Side-chain substitutions in an antibody Fv modelled against a Chromobacterium protein

The target was a C-type lysozyme inhibitor domain-containing protein from Chromobacterium.

Target sequence: MKAWKPALLGAALLGTAMAAVAEPVGEVMHTIKYRCNGSKMVVVEYPKPEQDSSAAIRLNWNNHHYRLTPAKVAQGERYVSQQLIWSLRDEQARLTTRGGRVLAQDCREMQLPASGS

Starting Fv, with heavy and light chains each numbered sequentially: VH: DVQLQESGPSLVKPSQTLSLTCSVTGDSISNDFWSWIRKFPGNRLEYMGYVLNPTNADYNPSLKSRISITRDTSKNQYYLDLNSVTTEDTATYYCANDGGDYWGQGTLVTVSA VL: DIVLTQSPATLSVTPGNSVSLSCRASQSVGKYLHWYQQKSHESPRLLIKFASQSLSGIPSRFSGSGSGTDFTLSINSVETEDFGMYFCQQLYTELTTFGGGTKLEIK

Modelled complex:
């Protein structure tokens, strides 16, 4: 069985070759539910800390799933798609369109019922 | 270059349904939220609502009982249906993307007996 | 609904002079406010995003400032092509709203 990462010894940078389709990473995700102002809900699946931190998240809003990728930001965290921006700062989150319209705000992680400990 | 163009009737009778089409070129309508906005005589702008996909559309509460905004990705078009119009619905109707970067030229619709 | 009040309703100016247009929100909208220009028989054109962010292709004489409830669009050295209507739009709520507009006209 060959390793997933073949040795690319001496590979030239002359890549006009088609990029190989990467295999999906077998993801280990954790789900966070957010309660937002106006009784709105956003549910987000994040990669666990053991995963590549550059991996996409899955965001469920209005019964539709969206794939968002990390974006660089000076403070907090930001995830983007062609349609949506999910921003987190100071223990609050916000969902906006790319045009800046606020769809859900003051989103805070819901505390799950005590799981027993 | 993204372009939007409204089409539909310029005259509608009271109690009928106003139906408009927005044709989009230069981008896929799957890639954004798409809106209808109208401008009344006297320069008042009113946001009417948006569509993103079949399960994600929302409307101005003042219109919610009589408005529908839908899309057809195969034609790259989205639509406004406004039921039970009155003369107070006389306005210039615009289609636009959510961010306001792209607008159609606008179409004047007059509601008159 | 968040009401945006624009003042003055009409502003007469001689080309070459500078002006400021006001937009006031009935409650805080943070920086979630856009400015548009609309000339006669044209559709609106986006000038400024998020209160103060400039846009490619918009002349640098246009600038925006403010946050919360008080916002200003400034036009330095008004040119004849600048006459027309100016609208603010808040995007802080899902029901986005527009101001009543300011007409900029030649003095």
């Amino acid at each position: 069985m060959k390793a997933w990462k073949p040795a690319l010894l001496g590979a030239a940078l002359l890549g006009t070759a088609m990029a190989a389709v990467a295999e999906p990473v077998g993801e280990v995700m954790h789900t966070i539910k957010y309660r937002c102002n106006g009784s709105k809900m956003v549910v987000v699946e994040y990669p666990k800390p053991e995963q590549d931190s550059s991996a996409a998240i899955r965001l469920n809003w209005n019964n539709h799933h969206y794939r968002l990728t990390p974006a660089k930001v000076a403070q907090g965290e930001r995830y983007v798609s062609q349609q949506l921006i999910w921003s987190l700062r100071d223990e609050q989150a916000r969902l906006t369109t790319r045009g800046g319209r606020v769809l859900a705000q003051d989103c805070r992680e819901m505390q799950l019922p005590a799981s027993g400990s | 270059d993204v372009q939007l163009q409204e089409s539909g009737p310029s005259l509608v009778k009271p109690s009928q349904t106003l139906s408009l089409t927005c044709s989009v070129t230069g981008d896929s309508i799957s890639n954004d939220f798409w809106s209808w906005i109208r401008k009344f005589p006297g320069n008042r702008l009113e946001y009417m609502g948006y569509v993103l996909n079949p399960t994600n559309a929302d409307y101005n509460p003042s219109l919610k009982s009589r408005i529908s905004i839908t899309r057809d990705t195969s034609k790259n078009q989205y639509y406004l249906d406004l039921n039970s119009v009155t003369t107070e619905d006389t306005a210039t109707y615009y289609c636009a993307n959510d961010g306001g970067d792209y607008w159609g030229q606008g179409t004047l619709v007059t509601v008159s007996a | 609904d968040i009401v945006l009040t624009q003042s003055p309703a009409t502003l007469s100016v001689t080309p070459g002079n500078s002006v400021s247009l006001s937009c006031r929100a009935s409650q805080s909208v943070g920086k979630y406010l856009h400015w548009y220009q609309q000339k006669s028989h044209e559709s609106p054109r986006l000038l400024i995003k998020f209160a103060s962010q400039s846009l490619s292709g918009i002349p640098s004489r246009f600038s925006g400032s403010g946050s919360g409830t008080d916002f200003t669009l400034s036009i330095n050295s008004v040119e004849t092509e600048d006459f027309g209507m100016y609208f603010c739009q808040q995007l802080y709520t899902e029901l986005t709203t527009f101001g009543g507009g300011t007409k900029l006209e030649i003095k």

All structures, and all judgments of whether binding rose, fell or held steady, were computed rather than measured.

Heavy S30N + light L91F was predicted to be highly unfavorable for binding, and the starting Fv remained the working design. Heavy S30 had formed a backbone hydrogen bond to target Q83. Light L91 had rested against target G100 and R101, pairing its backbone with that of V102. The variant could not be placed reliably on the target. A phenyl ring may have been too bulky for so close an approach, but the two substitutions were not separated.

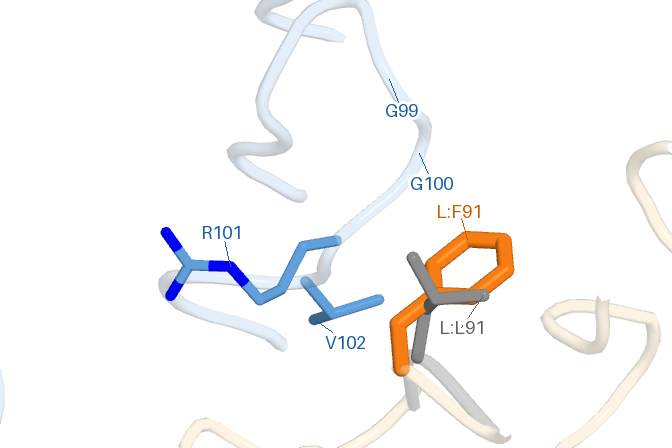
Light L91F, with the variant laid onto the earlier pose near target G99, G100, R101 and V102; the old side chain is gray, the new one orange and the target blue. These views use one predicted model apiece and draw its polar contacts as dashes; the text goes by what most predictions agree on, which may be fewer bonds.

Our calculations indicated that light K31S favored complex formation, and it entered the working design. Neither lysine nor serine at this CDR-L1 position touched the target consistently, so the contacts did not explain the gain.

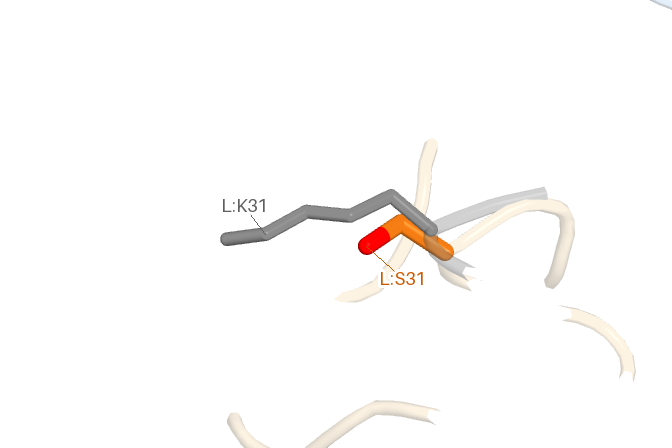
Light K31S, with no target residue near enough to be drawn.

The binder bearing heavy Y50W + N53S was predicted to stick to the target better than the working design, and replaced it. In CDR-H2, Y50 had lain against target R101, whereas tryptophan reached both R101 and W61. Serine only grazed target H64, giving up the asparagine's packing there and its hydrogen bond to Y66. Heavy N56 shifted its contact from target W61 to H64. The broad indole plausibly suited a surface of arginine and aromatic side chains, although the gain belonged to the pair.

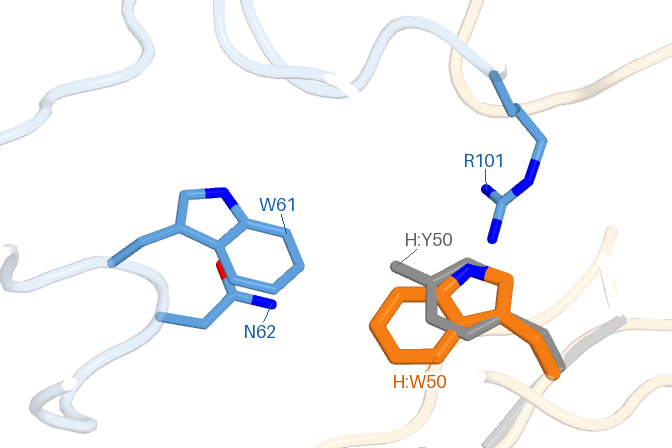
Heavy Y50W with target W61, N62 and R101.

Owing to heavy F33V + light E94S, the modelled complex weakened, and the pair was dropped. Heavy F33 in CDR-H1 had touched target W61, Q83, L84, T97 and L103, of which valine retained only T97. In CDR-L3, serine preserved the backbone hydrogen bonds to target R101 and V102 but lost the glutamate's salt bridge with K40 and contact with L103. Heavy W50 also left target W61. New hydrogen bonds, from the heavy D32 backbone to target Q83 and from heavy Y47 to R101, apparently did not compensate.

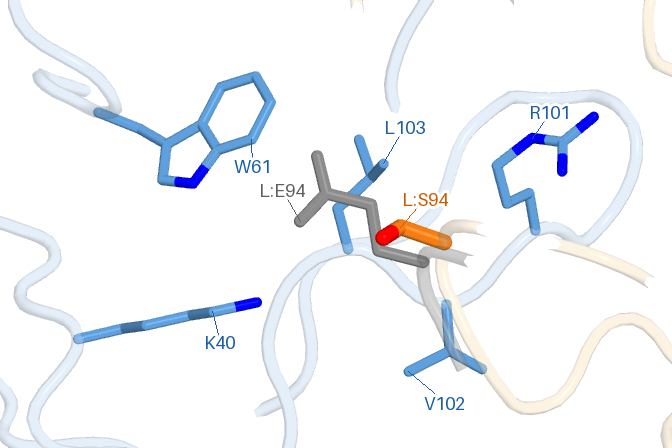
Light E94S with target K40, W61, R101, V102 and L103.

Heavy F33V alone was predicted to be unfavorable for binding and was not kept. Valine touched target Q83 and T97 but lost W61, L84 and L103. The backbones of heavy D32 and L52 gained hydrogen bonds to target Q83, and L52 reached L84. In this setting, the smaller side chain probably left a largely hydrophobic patch underfilled.

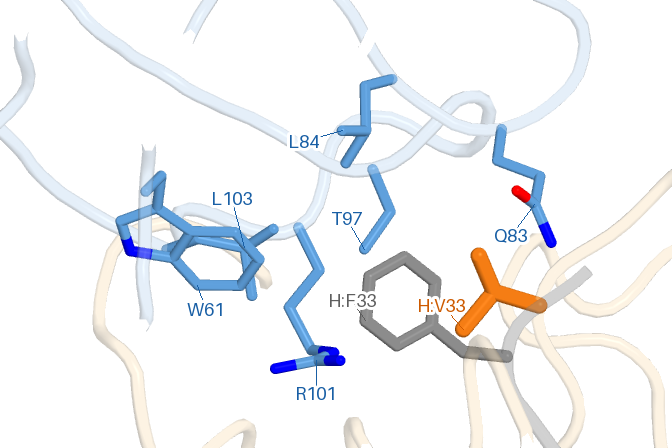
Heavy F33V with target W61, Q83, L84, T97, R101 and L103.

Our calculations indicated that heavy T55G disfavored complex formation, so threonine stayed. It had hydrogen-bonded to target H64, whereas glycine merely brushed N62, H64 and Y66. Heavy P54 gained contact with H64, but heavy N56 lost its hydrogen bonds to target N62 and Y66, and heavy D32 its salt bridge with target R98. The flexibility of glycine may have loosened CDR-H2.

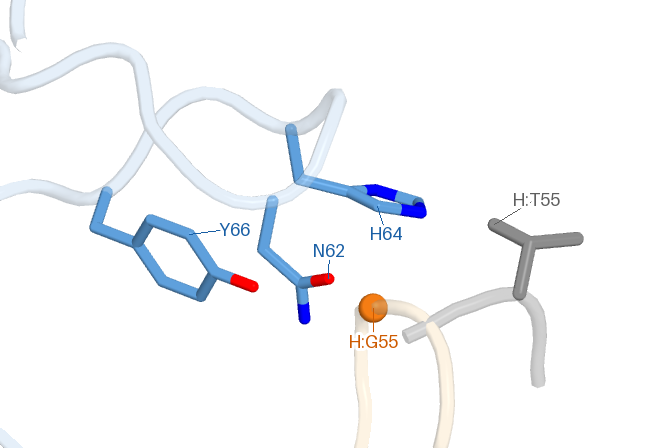
Heavy T55G, with the old binder laid onto the new pose near target N62, H64 and Y66.

The binder bearing light E94S + T96S was expected to hold the target more tightly than the working design, and both serines were carried forward. Position 94 again lost target K40 and L103 while keeping its backbone bonds. Light S96 formed a hydrogen bond to target R101, which threonine had simply leaned against. Heavy Y47, a framework residue, gained packing and a hydrogen bond with R101, and heavy W50 reached target L103. Together, the smaller side chains seemed to make room for a better fit around the arginine, outweighing the lost salt bridge.

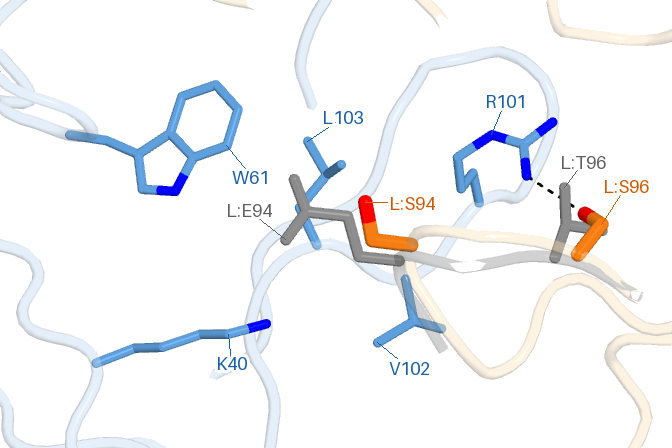
Light E94S + T96S with target K40, W61, R101, V102 and L103.

Owing to light L91V + L95P, the predicted complex weakened sharply, and both were discarded. Light L91 had packed against target G100 and R101 and bonded to the V102 backbone, while light L95 had scarcely reached R101. No dependable binding geometry emerged for the variant. A shorter, β-branched residue at 91 or a backbone-constraining proline at 95 could have distorted CDR-L3.

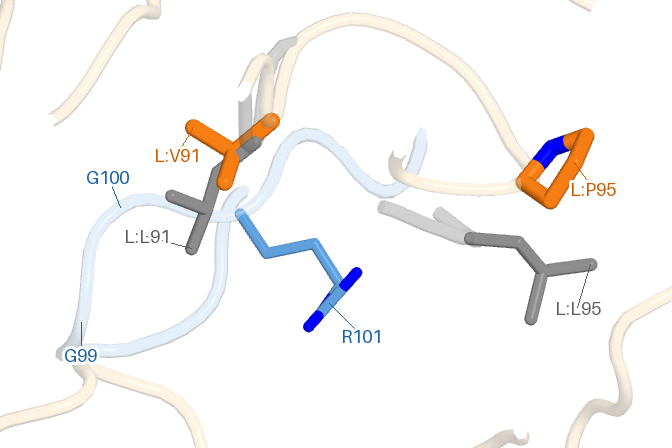
Light L91V + L95P with target G99, G100 and R101.

Heavy L52W + light Y32F was computed to be unfavorable for binding and was set aside. Tryptophan kept the leucine's contacts with target Y66 and Q83 and added a hydrogen bond to Y66, while heavy S53 gained one to H64. In CDR-L1, phenylalanine still lay against target R94 and V102 and also touched target T96, but lost the tyrosine's hydrogen bond to R94. Either the missing hydroxyl or the bulk of the indole may have been responsible.

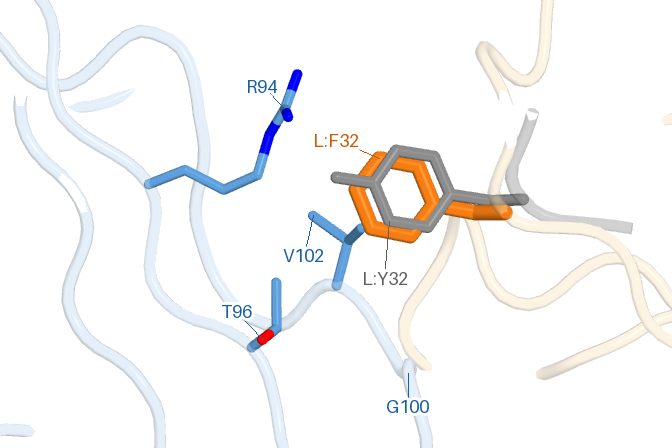
Light Y32F with target R94, T96, G100 and V102.

Our calculations indicated that heavy F33V + light L95I favored complex formation, and this variant became the working design. Valine retained only target T97 from the ring's former partners. As before, the backbones of heavy D32 and L52 bonded to target Q83, and L52 reached L84. Isoleucine, like leucine, made only glancing contact with target R101. The contacts did not explain the reversal from F33V alone. The effect of valine may have depended on L95I or on the light-chain serines acquired in between, which had accompanied the move of heavy W50 onto target L103.

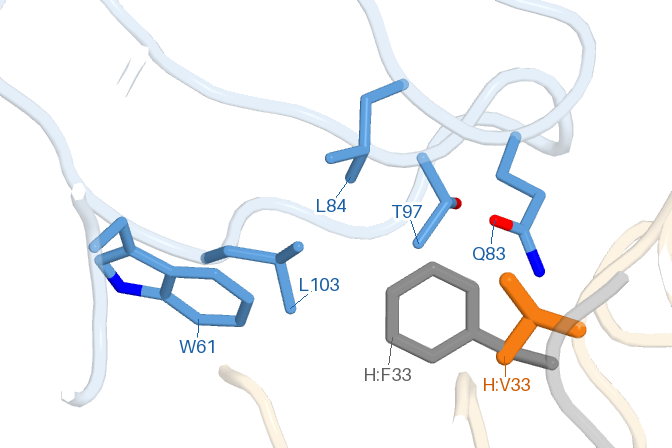
Heavy F33V with target W61, Q83, L84, T97 and L103.

The binder bearing heavy D32P + D98Y was predicted to stick far worse than the working design, which was retained. Heavy D32 had supplied a backbone hydrogen bond to target Q83. Heavy D98 in CDR-H3 had nestled against target T97 and R101, with a hydrogen bond to the former and a salt bridge to the latter. The variant yielded no trustworthy complex. Tyrosine removed the countercharge to the arginine and proline restricted the CDR-H1 backbone, and either might have sufficed.

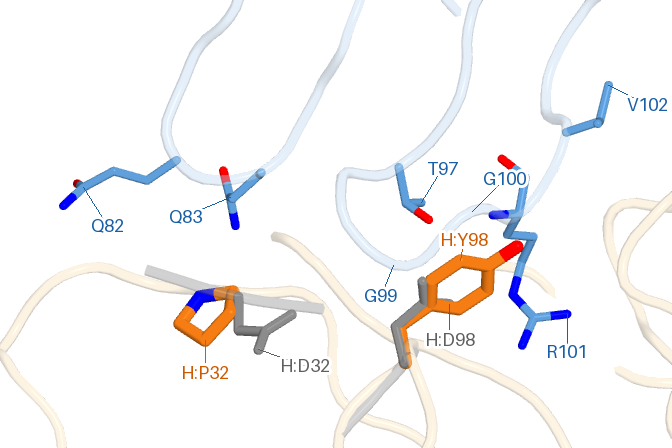
Heavy D32P + D98Y, with the variant laid onto the earlier pose near target Q82, Q83, T97, G99, G100, R101 and V102.

Owing to light S94I, the modelled complex weakened, so serine stayed. Isoleucine maintained the backbone hydrogen bond to target R101 and added contact with L103. However, heavy W50 lost target W61, heavy S53 its hydrogen bond to Y66, and heavy P54 its backbone bond to H64. The added bulk may have nudged CDR-H2 out of position.

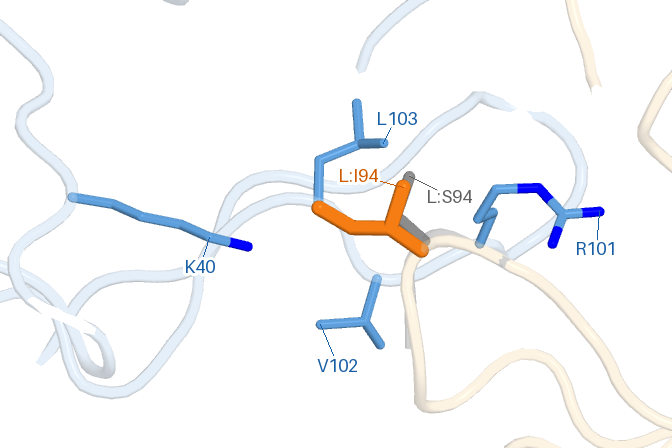
Light S94I with target K40, R101, V102 and L103.

Heavy G99I was predicted to be strongly unfavorable for binding and was not adopted. The CDR-H3 glycine had only skimmed the target's own G99, while isoleucine pressed against it. The hydrogen bonds from heavy S53 and P54 to target Y66 and H64 disappeared. A branched side chain probably wedged the partners apart or denied the loop a conformation open to glycine.

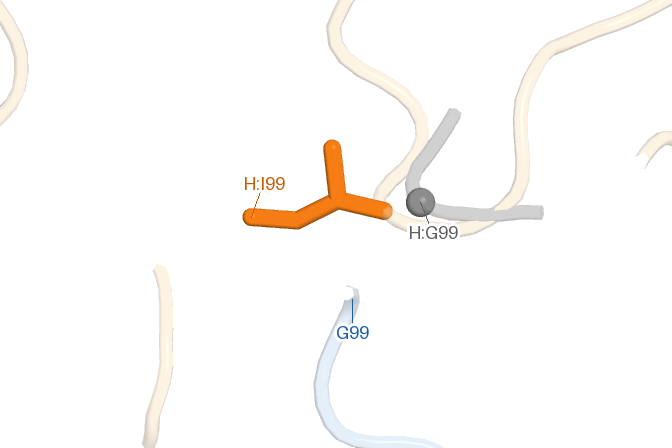
Heavy G99I with target G99.

Our calculations indicated that heavy S30T was roughly neutral toward complex formation, and the working design kept serine. Both residues bonded to target Q83 through the backbone, which presumably made the extra methyl group unimportant.

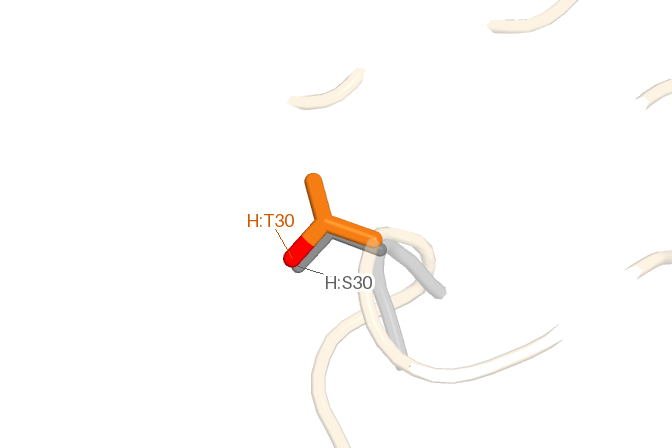
Heavy S30T, with no target residue near enough to be drawn.

The binder bearing heavy D32T + L52M was expected to hold the target less well than the working design, and was not pursued. Both positions retained their backbone hydrogen bonds to target Q83. Methionine kept the leucine's contacts with target Y66, Q83 and L84 and extended to W61, but heavy S53 and P54 again lost their bonds to Y66 and H64. The longer side chain may have displaced CDR-H2, although the loss of charge at heavy 32 could also have mattered.

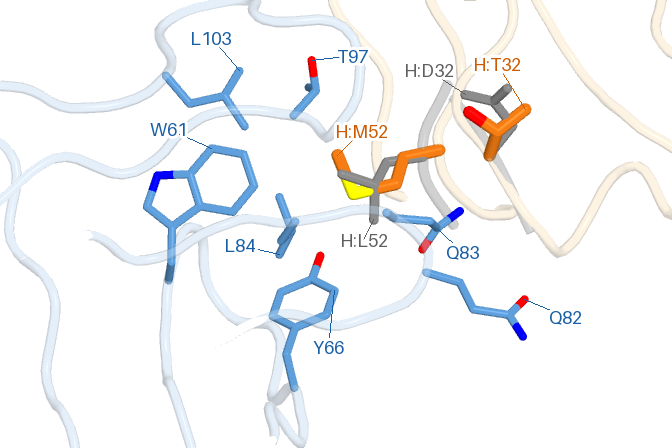
Heavy D32T + L52M with target W61, Y66, Q82, Q83, L84, T97 and L103.

The best design overall carried heavy F33V + Y50W + N53S and light K31S + E94S + L95I + T96S. Its interface was modelled with confidence, and it was predicted to bind far better than the starting Fv.

Final sequence: VH: DVQLQESGPSLVKPSQTLSLTCSVTGDSISNDVWSWIRKFPGNRLEYMGWVLSPTNADYNPSLKSRISITRDTSKNQYYLDLNSVTTEDTATYYCANDGGDYWGQGTLVTVSA VL: DIVLTQSPATLSVTPGNSVSLSCRASQSVGSYLHWYQQKSHESPRLLIKFASQSLSGIPSRFSGSGSGTDFTLSINSVETEDFGMYFCQQLYTSISTFGGGTKLEIK

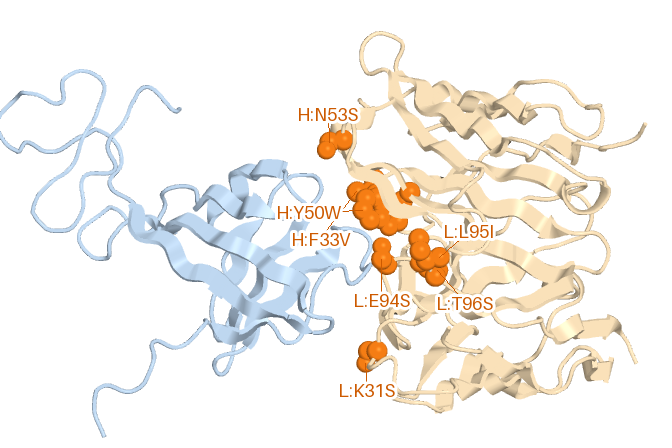
The whole final complex, with the target pale blue, the binder pale orange and the side chains that differ from the start as orange spheres.

The predictions favored a binder built around the target loop from G99 to L103, and especially R101. That arginine was met by an acid at heavy 98, aromatic rings at heavy 47 and 50, leucine at light 91 and a small hydroxyl side chain at light 96, with serine preferred to isoleucine at light 94. Light Y32 offered target R94 both a ring and a hydroxyl. On the target's other contact patch, polar heavy S53, T55 and N56 served N62, H64 and Y66, while heavy L52 covered Y66, Q83 and L84 and the CDR-H1 backbone bonded to Q83. Heavy 30 accepted serine or threonine, but valine at heavy 33 was favored only alongside the CDR-L3 substitutions.

The calculations argued against bulk at heavy 99 and glycine at heavy 55. They also cautioned, on the evidence of paired substitutions only, against replacing light L91, light Y32, heavy L52 or heavy D98, and against proline at heavy 32 or light 95. Added packing at one position was repeatedly predicted to be a poor trade when CDR-H2 lost hydrogen bonds with it.